# Substitutions in a nanobody against a Cannabis sativa inhibitor I9 domain-containing protein

The target is an inhibitor I9 domain-containing protein from Cannabis sativa.

Target sequence: MAMADENSSSSSIHIIYTEQPPNNEEPKAYHIGILASVLGSEAAAKEALAYSYTNSASGFSAKLTPQQVALLSKDPRVLQVLPNRKMELHSGKNKAIGMLH

Starting nanobody, numbered sequentially along the chain: QVQLQESGGGLVQPGGSLRLSCAASGSISSIYAVGWYRQAPGKQREPVAISFSDGFTFYAEPVKGRFTISRDNAQNKVYLQMNSLKPEDTAVYYCWLLDRDDGSDSWGQGTQVTVSS

Predicted starting complex, target first:
Amino acid sequence: MAMADENSSSSSIHIIYTEQPPNNEEPKAYHIGILASVLGSEAAAKEALAYSYTNSASGFSAKLTPQQVALLSKDPRVLQVLPNRKMELHSGKNKAIGMLH
Amino acid sequence: QVQLQESGGGLVQPGGSLRLSCAASGSISSIYAVGWYRQAPGKQREPVAISFSDGFTFYAEPVKGRFTISRDNAQNKVYLQMNSLKPEDTAVYYCWLLDRDDGSDSWGQGTQVTVSS
Repeated sequence: MAMADENSSSSSIHIIYTEQPPNNEEPKAYHIGILASVLGSEAAAKEALAYSYTNSASGFSAKLTPQQVALLSKDPRVLQVLPNRKMELHSGKNKAIGMLH
Repeated sequence: QVQLQESGGGLVQPGGSLRLSCAASGSISSIYAVGWYRQAPGKQREPVAISFSDGFTFYAEPVKGRFTISRDNAQNKVYLQMNSLKPEDTAVYYCWLLDRDDGSDSWGQGTQVTVSS
């Protein structure tokens, strides 16, 4: 029996800052590799990757569950994991969320 | 609760080799990563070599080409083969395991490696 992937409601976009890719490795491929370690496959990583940035800092954004955030926060290739602050600002209005039936 | 026990540390001359071993026991459900950190006197603990369950291996730059991590999943052991040792490798080496299912990590007690004439 396949496990349902219906935990997307607990997932949210995070920003992940990483070490610079070693040995001139292609930055997007490096970011996909880190995400694949968390998600269990390269295919899942390619689907979850929202953005890969390479300007002055190496990093990416992806939709992650709290458990996946905990794994990345302890991954030695990862410098920092930050939540997307726009979603947290809306939660300050004390609105009821979820199934009020 | 995962317990980690290191062995294989000691005193060795520059250029020498050591093989560290870490035995894992207890409630091990699913491994995200397992490997080795080290802490030299007056410095922060740093990653050395980490084996990820998807097959990816991390090595810190100062140890690339000299250290090799390997695993024996049947016996829940991880090894660090350290060749061409330098005085800069002197540190306490810690085994580290990160559980995939709950995101918790575990640390061994550490084993001293001293590289000195």

Every structure and binding effect described here is a computed prediction, not a measurement.

## Step 1: p.Gly103Ala

Adding p.Gly103Ala to the binder should make binding tighter. In CDR3, Gly103 offers only a backbone hydrogen bond to target Lys74. Alanine keeps it and rests a methyl group on the target's helical Ala70 and Leu71, probably covering exposed nonpolar surface. Binder Asp101 gains a backbone hydrogen bond to target Gln67, while binder Asp54 loses one to the target Ser37 backbone. This variant becomes the incumbent.

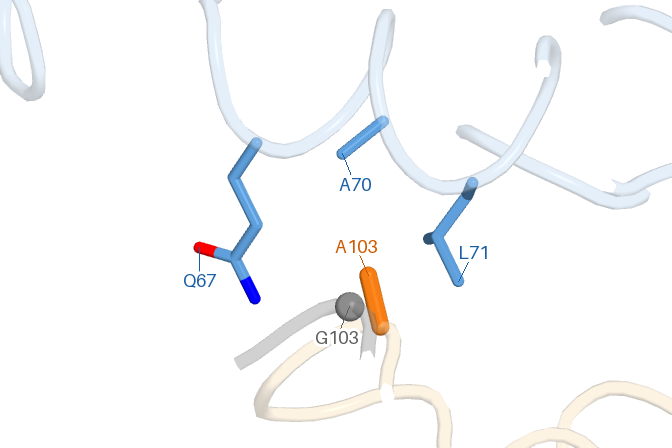
Close-up of p.Gly103Ala near target Gln67, Ala70 and Leu71, with the old side chain gray, the new one orange and target residues blue. Dashes in these pictures mark polar contacts in a single prediction; the text follows the consensus of the predictions, so the two can differ.

## Step 2: p.Tyr32Thr/p.Ala103Thr

With p.Tyr32Thr/p.Ala103Thr, predicted binding comes out far weaker than for the incumbent. Tyr32, in CDR1, lies against target Ser37, Val38, Leu71 and Asp75 and hydrogen-bonds to Asp75. Threonine is probably too short to do both jobs, but the variant cannot be placed reliably, and this step alone cannot separate the two substitutions.

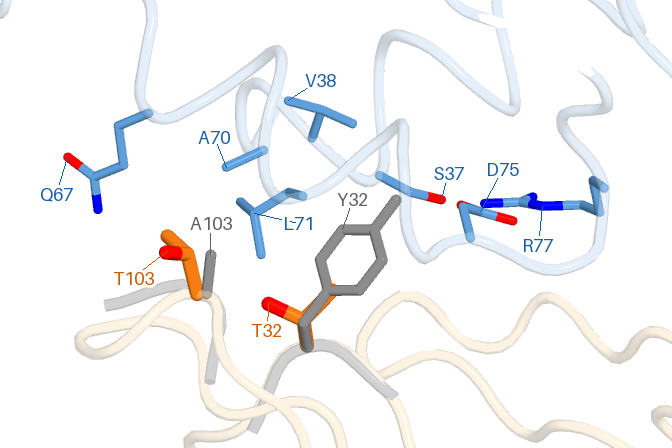
p.Tyr32Thr/p.Ala103Thr overlaid on the incumbent's pose, near target Ser37, Val38, Ala70, Leu71 and Asp75.

## Step 3: p.Phe56Tyr/p.Ala103Thr

All told, the p.Phe56Tyr/p.Ala103Thr variant is predicted to bind the target more strongly. Thr103 keeps alanine's contacts and also reaches target Gln67. In CDR2, Tyr56 stays against target Arg77 but gives up phenylalanine's contact with target Tyr30. Either could supply the gain, and both enter the incumbent. Since Thr103 is acceptable here, losing Tyr32 probably explains step 2.

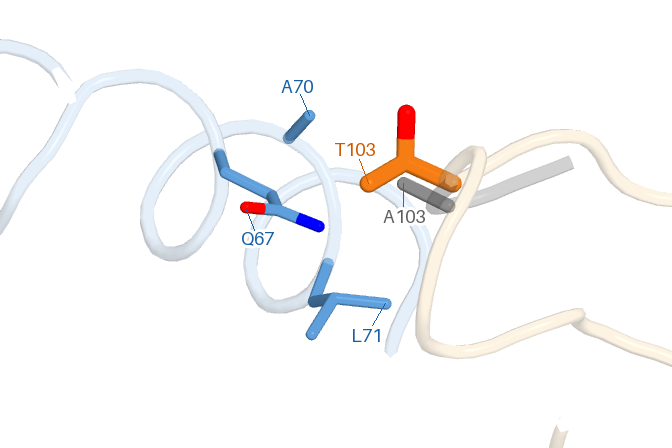
p.Ala103Thr beside target Gln67, Ala70 and Leu71.

## Step 4: p.Tyr32His

What p.Tyr32His does to predicted binding is weaken it sharply. Histidine still touches target Ser37, Val38 and Leu71, but loses Asp75 altogether. Hydrogen bonds from binder Asp54, Arg100 and Asp101 to target Ser37, Val38 and Gln67, respectively, also disappear. Tyrosine's reach and hydroxyl seem to anchor the surrounding loops, and it stays.

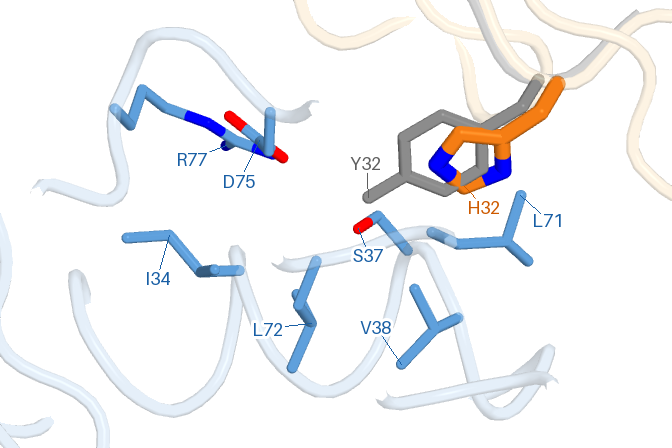
p.Tyr32His among target Ser37, Val38, Leu71 and Asp75.

## Step 5: p.Tyr32His/p.Tyr56Ser/p.Leu98Val/p.Thr103Phe

Adding p.Tyr32His/p.Tyr56Ser/p.Leu98Val/p.Thr103Phe should make binding much weaker. No dependable model of the complex emerges. His32 is already costly alone. Serine also removes the ring against target Arg77, valine shortens the CDR3 side chain touching target Leu71 and Lys74, and Phe103 may crowd that same helix.

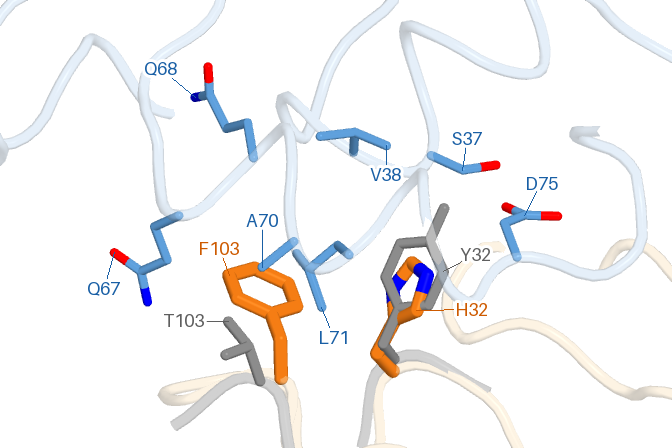
p.Tyr32His and p.Thr103Phe superimposed on the incumbent's pose, near target Val38, Gln67, Ala70, Leu71 and Asp75.

## Step 6: p.Phe52Gly/p.Asp54Arg/p.Tyr56Phe/p.Asp101Arg

With p.Phe52Gly/p.Asp54Arg/p.Tyr56Phe/p.Asp101Arg, modelled binding falls far below the incumbent's. Glycine deletes the CDR2 ring covering target Asp75, Pro76 and Arg77, and Arg54 replaces an aspartate hydrogen-bonded to target Ser37. The two charge reversals might also be unwelcome near the target's Lys74 and Arg77. The binder's position is uncertain, and no single cause can be assigned.

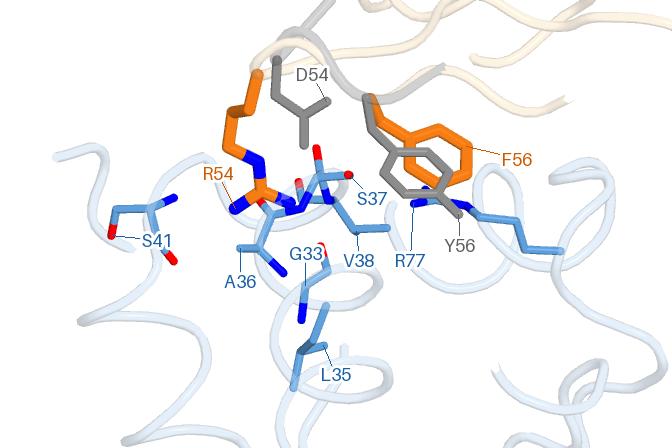
p.Tyr56Phe and p.Asp54Arg laid over the incumbent's pose, near target Ala36, Ser37 and Arg77.

## Step 7: p.Phe52Tyr

Overall, the p.Phe52Tyr variant is expected to bind the target about as well as the incumbent. The ring keeps its contacts with the target's Asp75–Arg77 loop, and tyrosine adds hydrogen bonds to Asp75 and Arg77. These may only repay the cost of taking polar groups out of water. The incumbent retains Phe52.

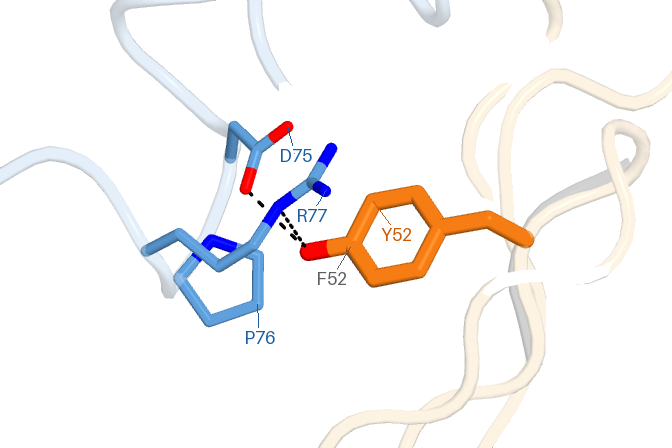
p.Phe52Tyr beside target Asp75, Pro76 and Arg77.

## Step 8: p.Phe58Leu/p.Leu98Val

The predicted effect of p.Phe58Leu/p.Leu98Val is to weaken binding. In CDR2, Phe58 only grazes target Arg77, whereas leucine settles against target Pro76, a contact that binder Ile50 now loses. Val98 keeps target Lys74 but no longer reaches Leu71. Thinner nonpolar packing is a plausible cause, though neither substitution is isolated. Neither is kept.

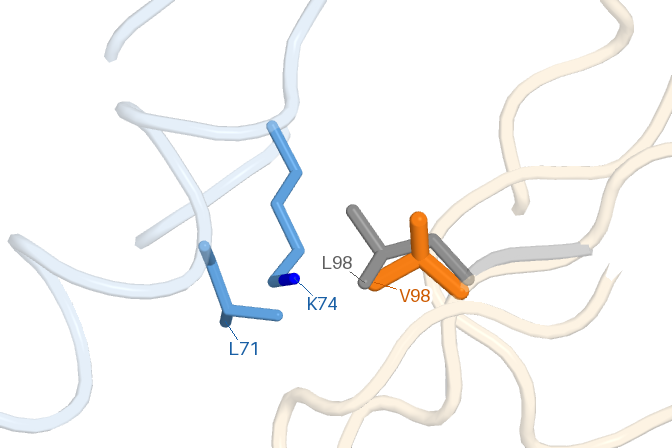
p.Leu98Val near target Leu71 and Lys74.

## Step 9: p.Phe52Asp

Adding p.Phe52Asp should make binding far weaker. Aspartate could in principle pair with target Arg77, but the variant finds no convincing placement. The likely trouble is that a small charged group cannot cover the loop as a ring does, and would sit near the like-charged target Asp75.

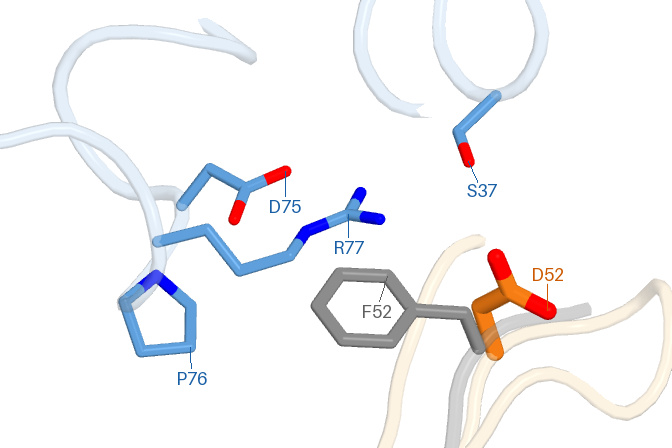
p.Phe52Asp overlaid on the incumbent's pose, near target Asp75, Pro76 and Arg77.

## Step 10: p.Phe52Tyr/p.Phe58Arg/p.Asp99Gly/p.Thr103Ala

With p.Phe52Tyr/p.Phe58Arg/p.Asp99Gly/p.Thr103Ala, computed binding comes out stronger than for the incumbent. Arg58 turns a marginal position into a salt bridge with target Glu19 and a contact with Pro76. Tyr52 hydrogen-bonds to target Asp75 and Arg77, and binder Tyr56 gains a hydrogen bond to target Glu25.

In CDR3, Gly99 only brushes target Leu71, as aspartate did, and Ala103 gives up target Gln67 while keeping its other contacts. Since Tyr52 alone makes little difference, the new bonds to the glutamates are an attractive but unproven explanation. All four substitutions enter the incumbent.

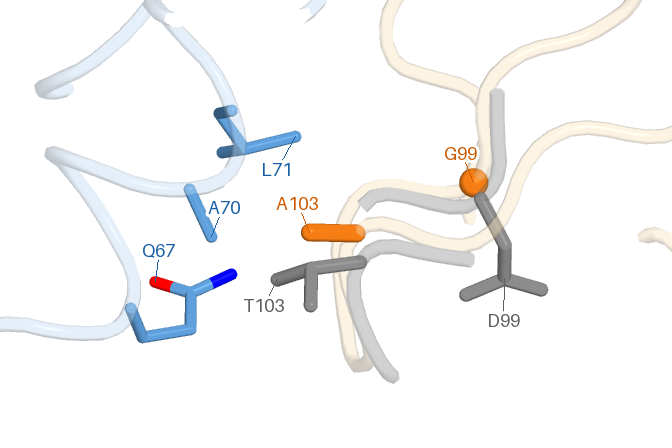
p.Thr103Ala and p.Asp99Gly near target Gln67, Ala70 and Leu71.

## Step 11: p.Tyr32His/p.Tyr56Asp/p.Arg58Phe/p.Asp105Glu

All told, the p.Tyr32His/p.Tyr56Asp/p.Arg58Phe/p.Asp105Glu variant is predicted to bind much more weakly. Asp56 forms a salt bridge with target Arg77 but forfeits the bond to Glu25. Phe58 loses the salt bridge to target Glu19, and Glu105 in CDR3 loses the one to target Lys74. His32 drops target Val38 and Asp75, and binder Asp54 leaves target Ser37. One new ion pair apparently cannot offset so much.

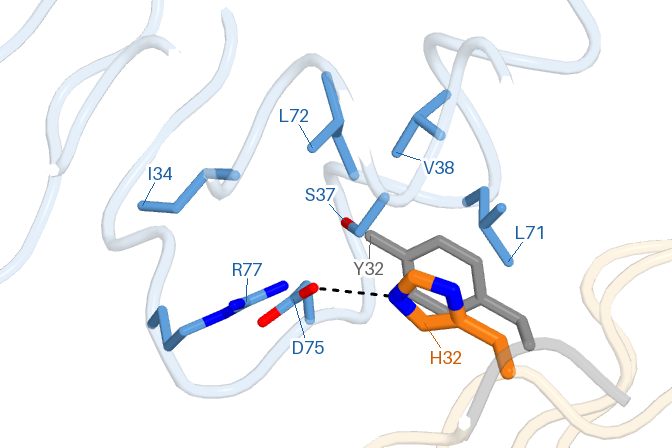
p.Tyr32His near target Ser37, Val38, Leu71 and Asp75.

## Step 12: p.Leu98Gln

What p.Leu98Gln does to modelled binding is weaken it greatly. Glutamine touches target Leu71 but not Lys74, and the binder shifts. CDR2 picks up contacts with target Gly33, Ser37 and Pro76, while binder Pro47 and Ile50 leave Pro76 and binder Tyr32 stops packing against target Asp75. A polar amide probably suits Leu71 and the hydrocarbon stem of Lys74 less well than leucine does.

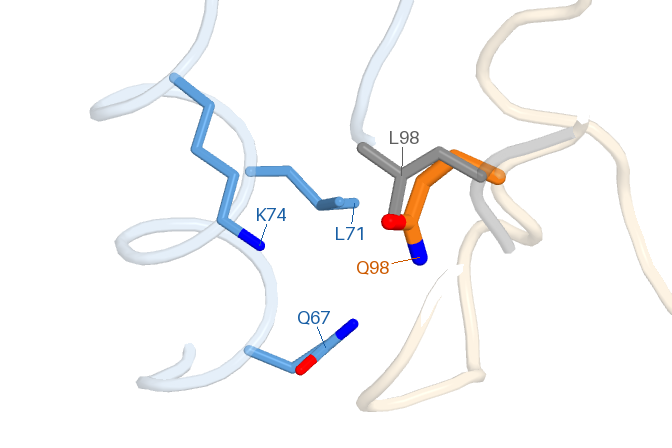
p.Leu98Gln near target Gln67, Leu71 and Lys74, with the old binder laid onto the new pose.

## Step 13: p.Tyr52Leu/p.Arg58Lys/p.Leu98Asp/p.Ser104Tyr

Adding p.Tyr52Leu/p.Arg58Lys/p.Leu98Asp/p.Ser104Tyr should weaken binding severely. No trustworthy arrangement is found, so causes are conjectural. Lys58 conserves charge, but Leu52 removes a ring, Asp98 brings a charge to the nonpolar target Leu71, and Tyr104 adds bulk where serine scarcely meets target Lys74.

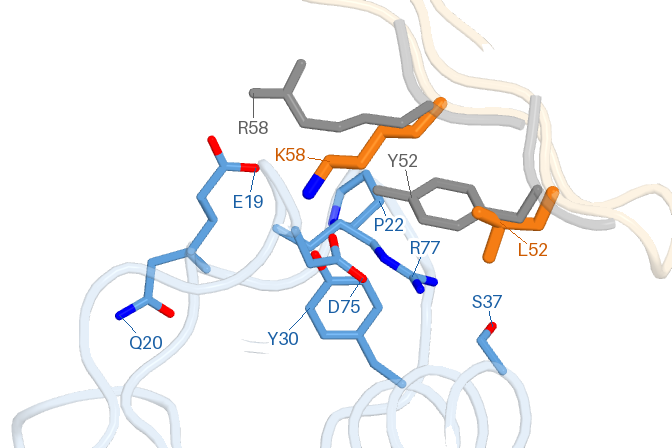
p.Arg58Lys and p.Tyr52Leu superimposed on the incumbent's pose, near target Glu19, Asp75 and Arg77.

## Step 14: p.Ile50Tyr

With p.Ile50Tyr, predicted binding comes out far weaker than for the incumbent. Both side chains at this CDR2 position touch target Pro76, but with tyrosine, binder Arg58 and framework Pro47 lose that proline. Binder Arg100 also loses its backbone hydrogen bond to target Gln67. Although Arg58 gains a bond to target Tyr30, the larger ring seems to push its neighbours away.

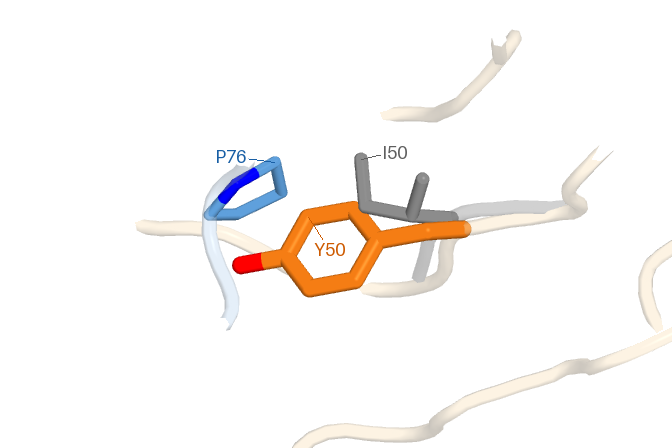
p.Ile50Tyr against target Pro76.

## Step 15: p.Tyr32Trp/p.Arg58Phe

Taken together, p.Tyr32Trp/p.Arg58Phe is expected to give a much weaker binder. Tryptophan covers the same target residues as tyrosine but hydrogen-bonds to the Ser37 backbone instead of Asp75, and binder Asp54 loses its bond to Ser37. Phe58 gives up target Glu19 and Pro76. Either change could matter, so tryptophan's own cost is unknown.

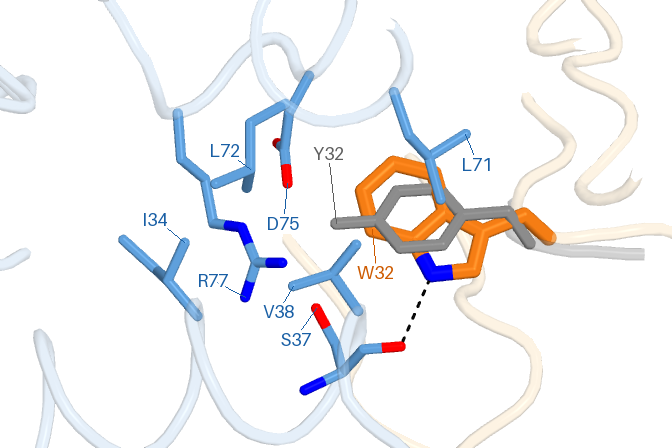
p.Tyr32Trp among target Ser37, Val38, Leu71 and Asp75.

## Step 16: p.Tyr52Val

The computed effect of p.Tyr52Val is to weaken binding. Valine touches only target Pro76, giving up the packing and hydrogen bonds with Asp75 and Arg77. Binder Asp54 gains a salt bridge to Arg77, binder Tyr56 trades target Glu25 for Pro76, and binder Pro47 loses Pro76. Since phenylalanine serves about as well as tyrosine, the missing ring probably matters more than the missing hydroxyl.

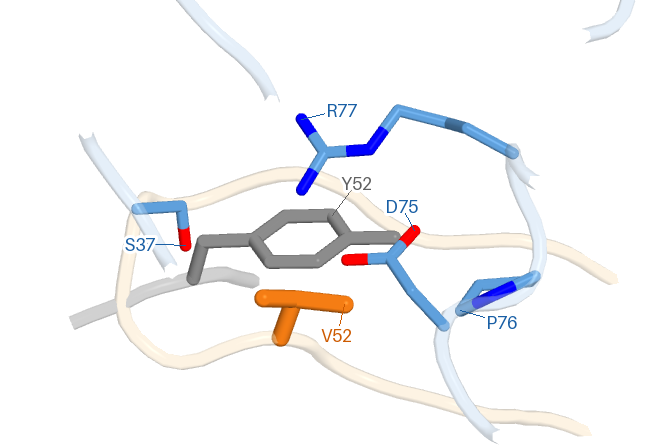
p.Tyr52Val near target Asp75, Pro76 and Arg77.

## Step 17: p.Tyr32His/p.Tyr52Phe/p.Tyr56Asp/p.Arg58Phe

Adding p.Tyr32His/p.Tyr52Phe/p.Tyr56Asp/p.Arg58Phe should make binding much weaker. Phe52 still covers the target loop, and Asp56 pairs with target Arg77. However, the bonds to target Asp75, Glu25 and Glu19 vanish, as does binder Asp54's bond to target Ser37. Given step 4, His32 may account for much of the drop.

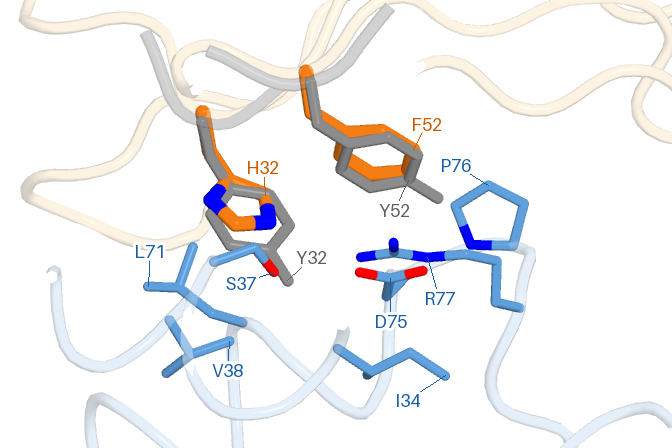
p.Tyr32His and p.Tyr52Phe near target Ser37, Leu71, Asp75 and Arg77.

## Step 18: p.Tyr52Lys/p.Tyr56Arg/p.Leu98Glu/p.Ser104Thr

With p.Tyr52Lys/p.Tyr56Arg/p.Leu98Glu/p.Ser104Thr, expected binding is far weaker than for the incumbent, and the binder cannot be positioned with confidence. Two rings beside target Arg77 become positive side chains that could repel it, while Glu98 replaces nonpolar packing on target Leu71 with a charge. The contribution of Thr104 is unclear.

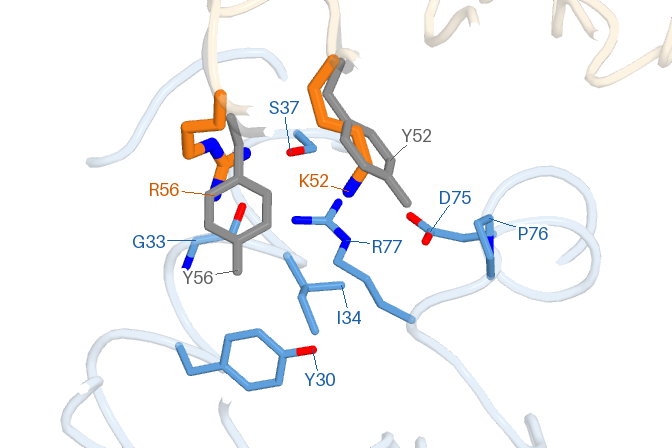
p.Tyr52Lys and p.Tyr56Arg laid over the incumbent's pose, near target Tyr30, Asp75 and Arg77.

## Step 19: p.Tyr32Ser/p.Tyr52Phe

All told, the p.Tyr32Ser/p.Tyr52Phe variant is predicted to bind far more weakly, with no reliable model of its contacts. Phe52 is tolerated in earlier designs, so suspicion falls on Ser32. It has a hydroxyl, but lacks the ring that spans target Val38 and Leu71 and carries that hydroxyl to Asp75.

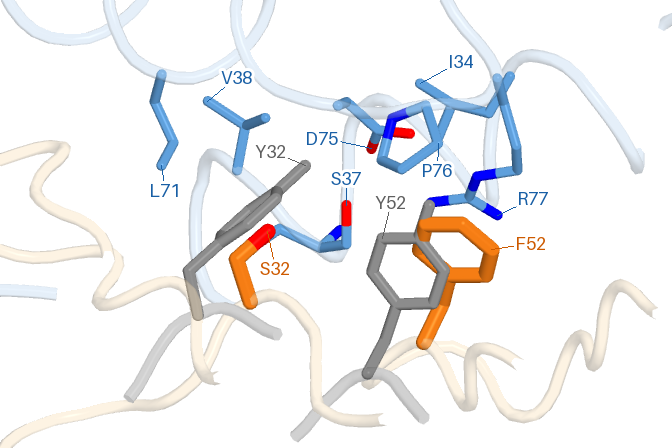
p.Tyr32Ser and p.Tyr52Phe near target Val38, Leu71, Asp75 and Arg77.

## The final design

The best design is the incumbent from step 10, which differs from the start by p.Phe52Tyr/p.Phe56Tyr/p.Phe58Arg/p.Asp99Gly/p.Gly103Ala. It is predicted to bind far more strongly than the starting nanobody, through a confidently modelled interface.

Final sequence: QVQLQESGGGLVQPGGSLRLSCAASGSISSIYAVGWYRQAPGKQREPVAISYSDGYTRYAEPVKGRFTISRDNAQNKVYLQMNSLKPEDTAVYYCWLLGRDDASDSWGQGTQVTVSS

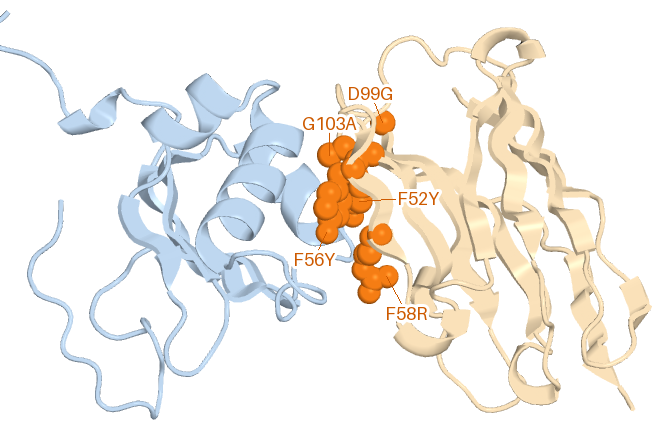
The whole final complex, with the target pale blue, the binder pale orange and side chains that differ from the start as orange spheres.

## What this target wants from a binder

On the target's helices, the predictions favor binder Tyr32, which covers target Val38 and Leu71 while hydrogen-bonding to Asp75. They also favor nonpolar leucine at binder position 98, against target Leu71 and Lys74, and a small side chain at 103, alanine or threonine, beside target Ala70.

On the target's Asp75–Arg77 loop, they favor an aromatic ring at binder position 52 and the compact Ile50, which shares target Pro76 with binder Pro47 and Trp96. Binder Tyr56 and Arg58 reach target Glu25 and Glu19, though their benefits are never isolated. Nor are those of binder Asp54 and Arg100, which hydrogen-bond around target Ser37, or binder Asp105, which pairs with target Lys74.

The predictions argue against replacing binder Tyr32, removing the ring at 52, enlarging Ile50 to tyrosine, or making position 98 polar. They favor preserving this close packing over trading it for an extra hydrogen bond or salt bridge.